Q: What are the sequences?

A: The target is the head completion adaptor from Acinetobacter, possibly just one domain of it: MTNRVDIANQALSLVGADSITSFEENTSTARRMRTVYDTSRKALLRLHPFQCSTKRIKLNPISTQPEFGYSYQFQLPDDLIRIINANTEDYVVETDRLLSDQSELNLVYVYDNKNEETYDSLFTECLILYLASKITKAVTGSQGTADSYYMQCQELIKQAKAVQAQEVPSQQFFKDSDYSLIRGH

The starting design is a 68-residue minibinder: HSPSDEEAERRARAIIDPLREQKGLSDEELERLIEQALEASKGDAEAFFFRLLRLFFQKALERERRRQ

Predicted starting complex, target first:
């Protein structure tokens, strides 16, 4: 049973800090965790298209049209982190809109998944390391240790890509359209 | 433990064993990490695989810090 207190406490244990019983408790440890938890989740989701936080949606255009360049615009979901693919390669993202000549939009995208019960083991372990990387300088005084936790997180992601390539070598489950990640070869 | 746990261990060892030899971690140390990861994963082979890798990388980092 995965919850945010359990994830936070595993990260705190890695850096040698005291555990918390609640994110809402009035301790400096809980305040620090509140400061970094949500931004770390979003940053990690931007690094890799984790399967536990990927979904699909069909959208119709909104009633207003772009001033020029494209025929339609679409309201992107509020929880969108990164587009994995769309039903067209010719589109532009502006603010919270996608502009396209297609009259409908089929998106596959990474979303900000706030439900820890749905996290898979890869995302859970990566989030623990990422949180550790964000809190370790305050606890240990060492940026070198912080960098090491971040590198461990990236190594787990690399191994996840390698495992997937070995199991389904004729298929790609991840597109290499993610600008923040190195291709998995 | 399940056959899928055995496969997960084999895959993790393929990654770990070359690095473990370079870092000097003993067979006994690795067996302790395997038992920790099995206990933590509660029968989920994917959880076991990634937990074992995390525990190993943490151990390797701890050894590097002691050298400094």

Q: Where do they meet?

A: On a mostly helical surface, chiefly through the binder's third helix. Its Phe50 rests on the target's Leu122 and Ala160, and Leu53 and Phe57 lie along the target helix spanning Gln152 to Gln159. Binder Arg51 and Arg54 form salt bridges with target Glu125. All structures and outcomes here come from computation, not experiment.

Q: How does the Leu61→Phe variant stack up against the starting design?

A: Ahead in predicted binding, so it becomes the parent sequence. In the third helix, leucine meets the target's Ser148 and Tyr149; phenylalanine meets Ser148, Met151 and Gln152. The binder shifts, and its Phe57 gains target Leu156. The broader ring probably covers this surface better.

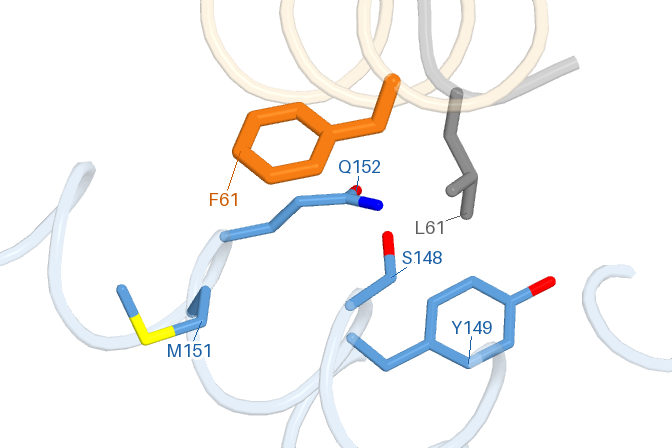
Leu61→Phe near target Ser148, Tyr149, Met151 and Gln152, with the old side chain gray, the new orange and the target blue. Here and below, any dashes link polar atoms that lie close in one sampled model; a bond that most other predictions lack is treated as absent in the text.

Q: Would the binder bind better or worse after Arg65→Glu?

A: Neither; predicted binding is similar, so arginine stays. Near the third helix's end, it grazes target Thr145, while glutamate grazes Gly144, Thr145 and Ser148. Charge seems to matter little at this fringe.

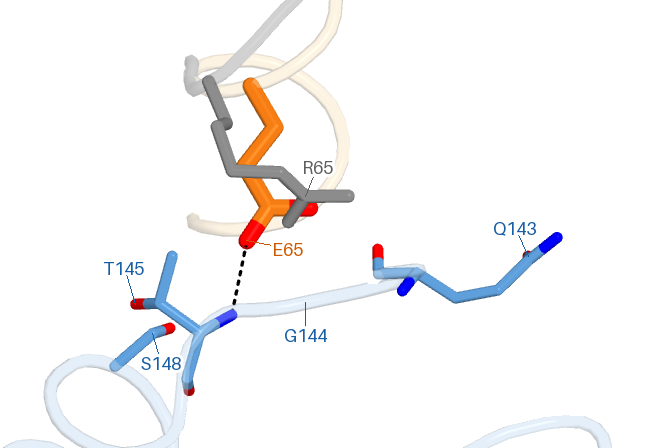
Arg65→Glu beside target Gly144, Thr145 and Ser148.

Q: What's the verdict on Phe49→Val/Phe50→Leu/Arg51→Lys/Phe61→Tyr?

A: Unfavorable: far weaker predicted binding, with no reliable placement. In the parent sequence, Phe49 touches target Val163, Phe50 and Phe61 supply broad packing, and Arg51 bonds to target Gln10 and Glu125. Smaller side chains at 49 and 50 may leave gaps, but no single mutation can be blamed.

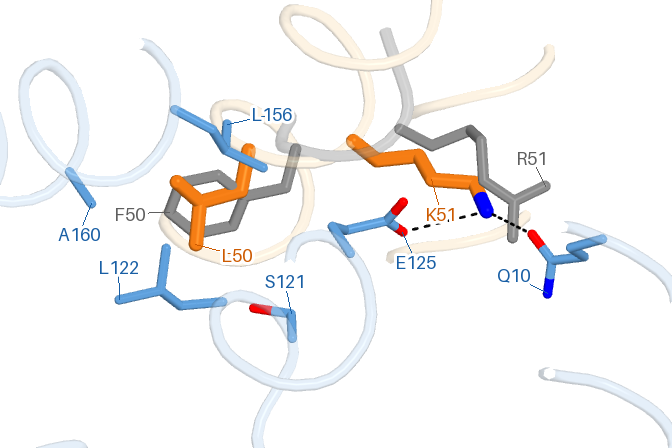
Phe50→Leu/Arg51→Lys among target Gln10, Leu122, Glu125 and Ala160.

Q: Does Phe49→Leu improve binding, or is it a liability?

A: It's predicted to be neutral and isn't kept. Leucine loses the ring's contact with target Val163, suggesting that contact contributes little.

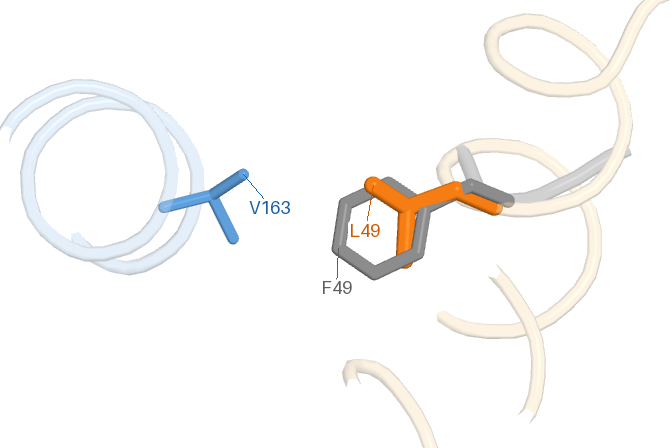
Phe49→Leu beside target Val163.

Q: Should Phe49→Tyr go into affinity maturation?

A: No; it's expected to undermine binding. Tyrosine trades target Val163 for Phe174. Since leucine loses Val163 harmlessly, the added hydroxyl or the ring's new placement is the likelier problem.

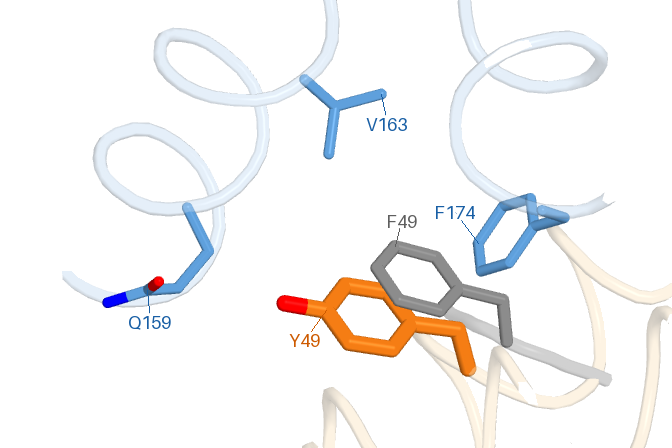
Phe49→Tyr with target Gln159, Val163 and Phe174.

Q: How does Arg54→Asn compare with the parent sequence?

A: Far behind in predicted binding, with no dependable pose. Arginine lies against target Leu129 and pairs with Glu125. Short, neutral asparagine probably replaces neither its reach nor its charge.

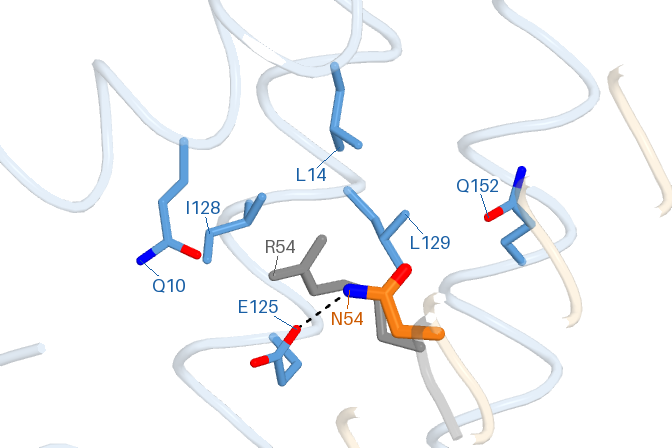
Arg54→Asn near target Gln10, Glu125 and Leu129.

Q: Is binding better or worse after Phe57→Tyr?

A: About the same in the predictions, so phenylalanine stays. Both rings contact target Gln152, Glu155 and Leu156, though tyrosine loses Gln159. These partly polar surroundings seem to tolerate a hydroxyl without rewarding it.

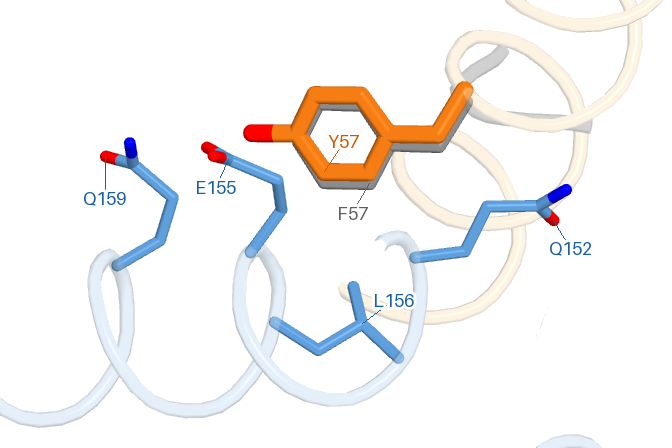
Phe57→Tyr against target Gln152, Glu155, Leu156 and Gln159.

Q: What's the verdict on Phe49→Glu/Phe50→Ile/Arg54→Leu/Arg65→Ala?

A: Strongly unfavorable for predicted binding, and the binder can't be placed with confidence. The variant removes Phe50's ring from target Ser121, Leu122 and Ala160, and Arg54's charge from Glu125. The latter is a plausible cause, given Arg54→Asn, but the mutations can't be separated.

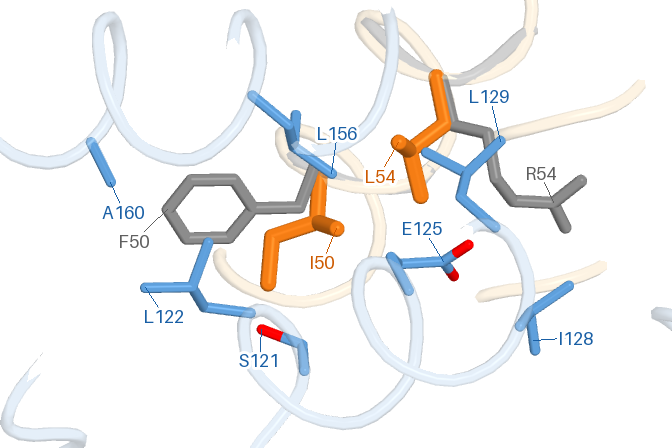
Phe50→Ile/Arg54→Leu laid onto the parent's pose, near target Leu122, Glu125, Leu129 and Ala160.

Q: Is Ala47→Gln a help or a liability?

A: A predicted liability. Alanine, early in the third helix, only brushes target Ser121, whereas glutamine presses against it. Crowding is possible, but the contacts alone don't explain the loss.

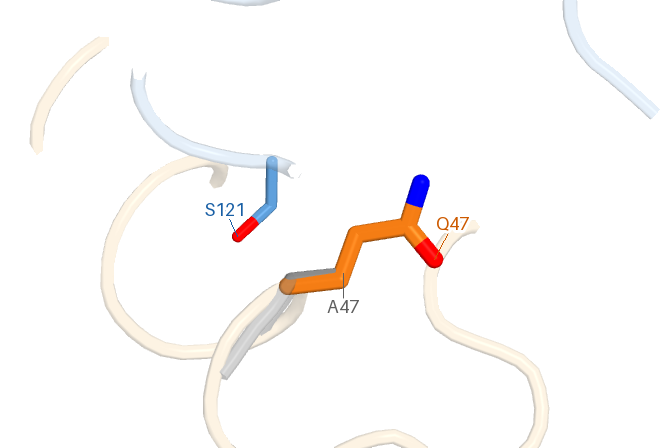
Ala47→Gln beside target Ser121.

Q: Should Ile15→Gly be carried forward?

A: No; modelled binding weakens. Isoleucine reaches from the binder's first helix to target Gln159. Glycine loses that contact and the binder shifts. Its flexibility may also loosen the helix.

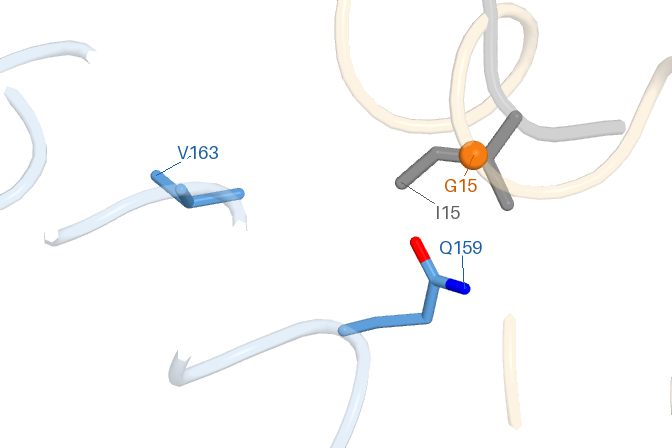
Ile15→Gly opposite target Gln159 and Val163.

Q: How does Phe61→Thr stack up?

A: Behind the parent sequence in predicted binding. Threonine hydrogen-bonds to target Gln152 but gives up the ring's packing against Ser148, Met151 and Gln152. Coverage apparently matters more here than that bond.

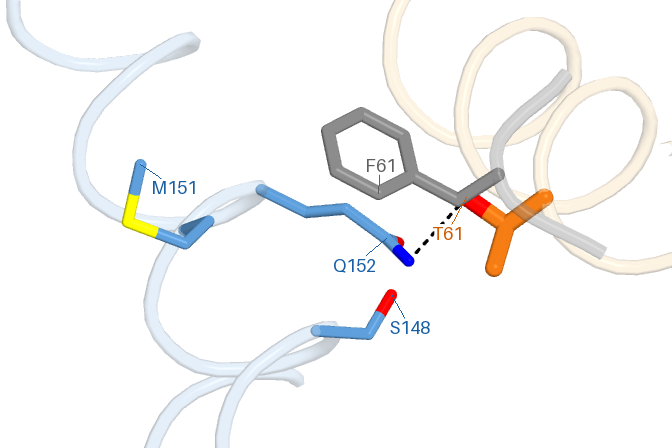
Phe61→Thr near target Ser148, Met151 and Gln152.

Q: Would binding be better or worse after Asp5→Ser/Glu46→Gln/Ala60→Arg/Phe61→Arg?

A: Much worse, by prediction, with no trustworthy pose. In the parent sequence, Asp5 and Ala60 make no lasting target contact, and Glu46 only skims target Ser121. Replacing Phe61's ring with a charged chain is a reasonable suspect, though it isn't isolated.

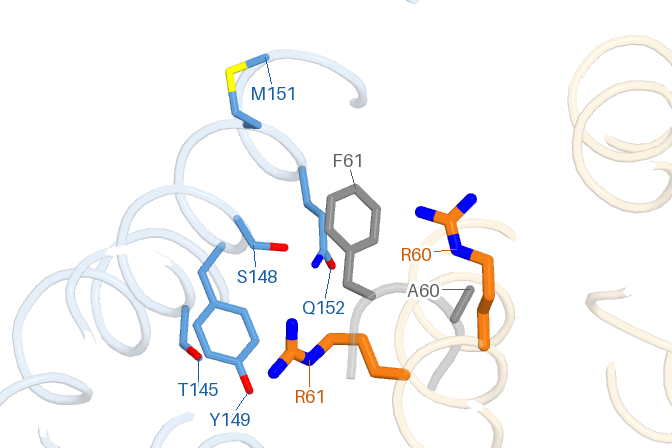
Ala60→Arg/Phe61→Arg near target Ser148, Tyr149, Met151 and Gln152.

Q: What's the verdict on Ala47→Pro/Phe50→Ser/Gln58→Glu/Arg65→Lys?

A: Unfavorable: predicted binding falls sharply, and the placement is uncertain. Serine can't cover target Leu122 and Ala160 as Phe50 does, and proline may distort the helix. The variant also alters Gln58, which has a backbone hydrogen bond with target Gln152. Any of these could contribute.

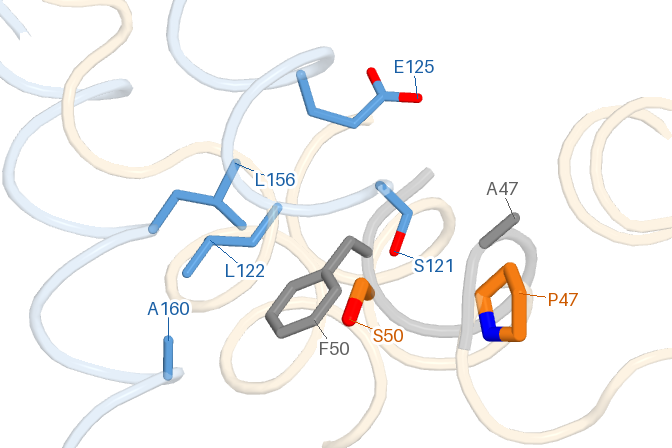
Ala47→Pro/Phe50→Ser laid onto the parent's pose, near target Ser121, Leu122 and Ala160.

Q: Does Arg11→Glu/Ile15→Val/Phe49→Lys/Phe57→Leu improve binding, or is it a liability?

A: It greatly improves predicted binding and becomes the parent sequence. In the first helix, Arg11's salt bridge to target Glu167 gives way to a glutamate near that like charge. But Lys49 now pairs with Glu167 while still touching Val163, a good use of a long chain with a charged tip.

Binder Val15 keeps target Gln159 and adds Ala162 and Val163. Leu57 keeps Glu155 and Leu156 but loses Gln152 and Gln159, and binder Ala47 gains a backbone hydrogen bond with Ser121. The smaller side chains may let the helices settle closer, but the credit belongs to the whole set.

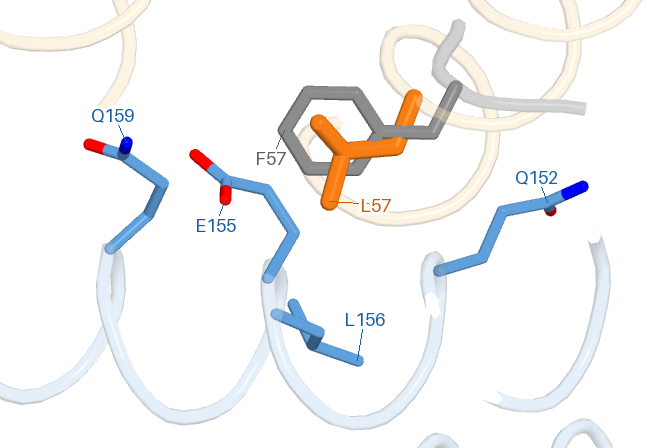
Phe57→Leu against target Gln152, Glu155, Leu156 and Gln159.

Q: Should Phe50→Ser/Gln58→Ala/Phe61→Ile/Arg65→Ser go into affinity maturation?

A: No; it's expected to undermine binding severely, and no convincing pose emerges. Gln58 and Arg65 touch the target only lightly in the parent sequence. The likelier losses are Phe50's ring at target Leu122 and Ala160, and Phe61's, now at Met151, Gln152 and Glu155.

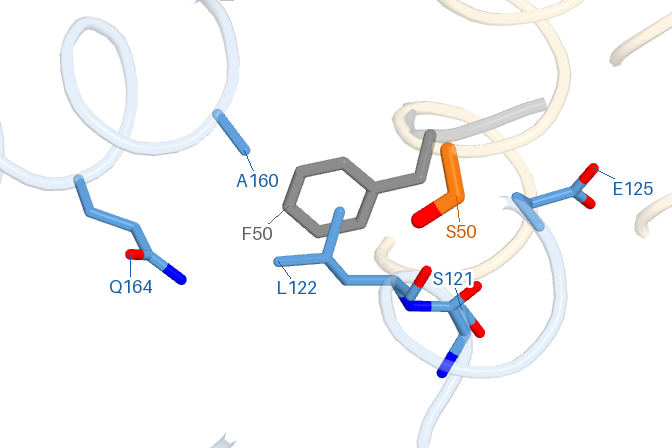
Phe50→Ser laid onto the parent's pose, near target Ser121, Leu122 and Ala160.

Q: How does Gln36→Glu stack up against the parent sequence?

A: Roughly level in predicted binding, so it isn't adopted. This position is in the binder's second helix, where neither side chain makes lasting contact with the target.

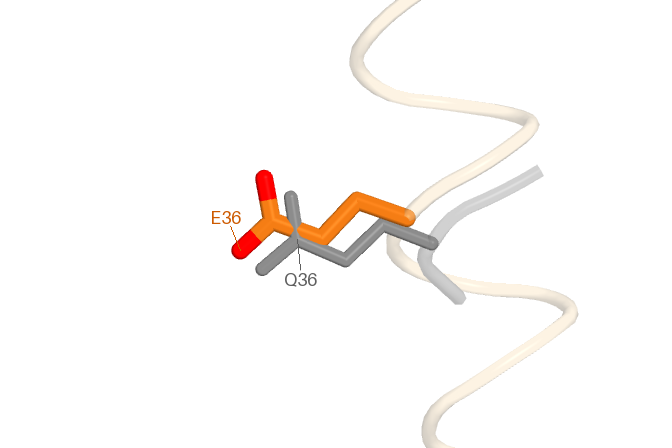
Gln36→Glu, with no target residue close enough to draw.

Q: Would the binder bind better or worse after Leu19→Gln?

A: Better, the predictions say, and it's kept. Leucine in the first helix hardly reaches target Gln159, while glutamine hydrogen-bonds to it. Matching amide to amide probably explains the gain, which comes despite binder Phe50 losing contact with Ser121.

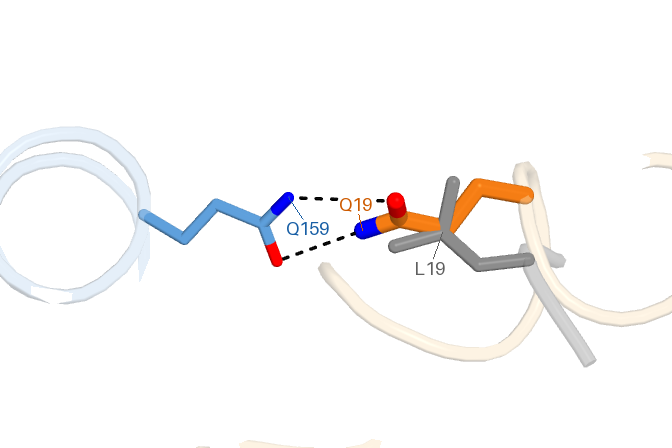
Leu19→Gln beside target Gln159.

Q: Which design is best overall?

A: The one carrying Arg11→Glu/Ile15→Val/Leu19→Gln/Phe49→Lys/Phe57→Leu/Leu61→Phe, with a confidently modelled interface and far better predicted binding than the start: HSPSDEEAEREARAVIDPQREQKGLSDEELERLIEQALEASKGDAEAFKFRLLRLFLQKAFERERRRQ

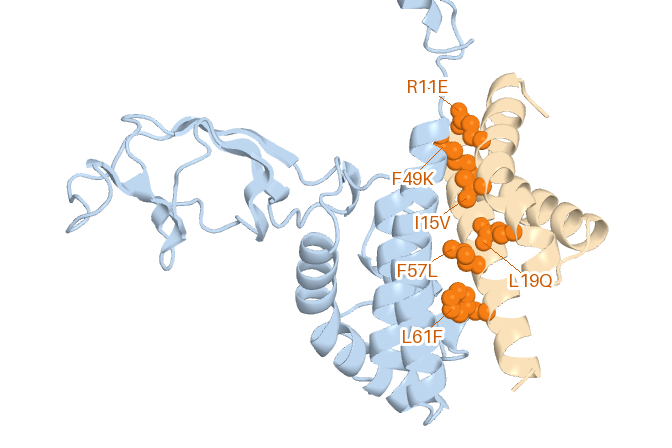
The final complex, with the target pale blue, the binder pale orange and side chains that differ from the start as orange spheres.

Q: What does this target want from a binder?

A: The predictions favor a hydrophobic stripe along the third helix: Phe50 over target Leu122 and Ala160, Leu53 and Leu57 against Leu156, and an aromatic ring at 61 over Met151 and Gln152. Beside it, they favor long, positive side chains, with Arg51 and especially Arg54 at target Glu125, and Lys49 at Glu167. In the first helix, they favor a branched hydrophobic residue at 15 and a hydrogen-bonding glutamine at 19, both meeting target Gln159. Lys49, Val15 and Leu57 are supported only as a set, together with Glu11.

They disfavor asparagine at 54, threonine at 61, glycine at 15, glutamine at 47 and tyrosine at 49. Every variant replacing Phe50 fares far worse, though always alongside other mutations. Glutamate at 36 or 65 makes little predicted difference.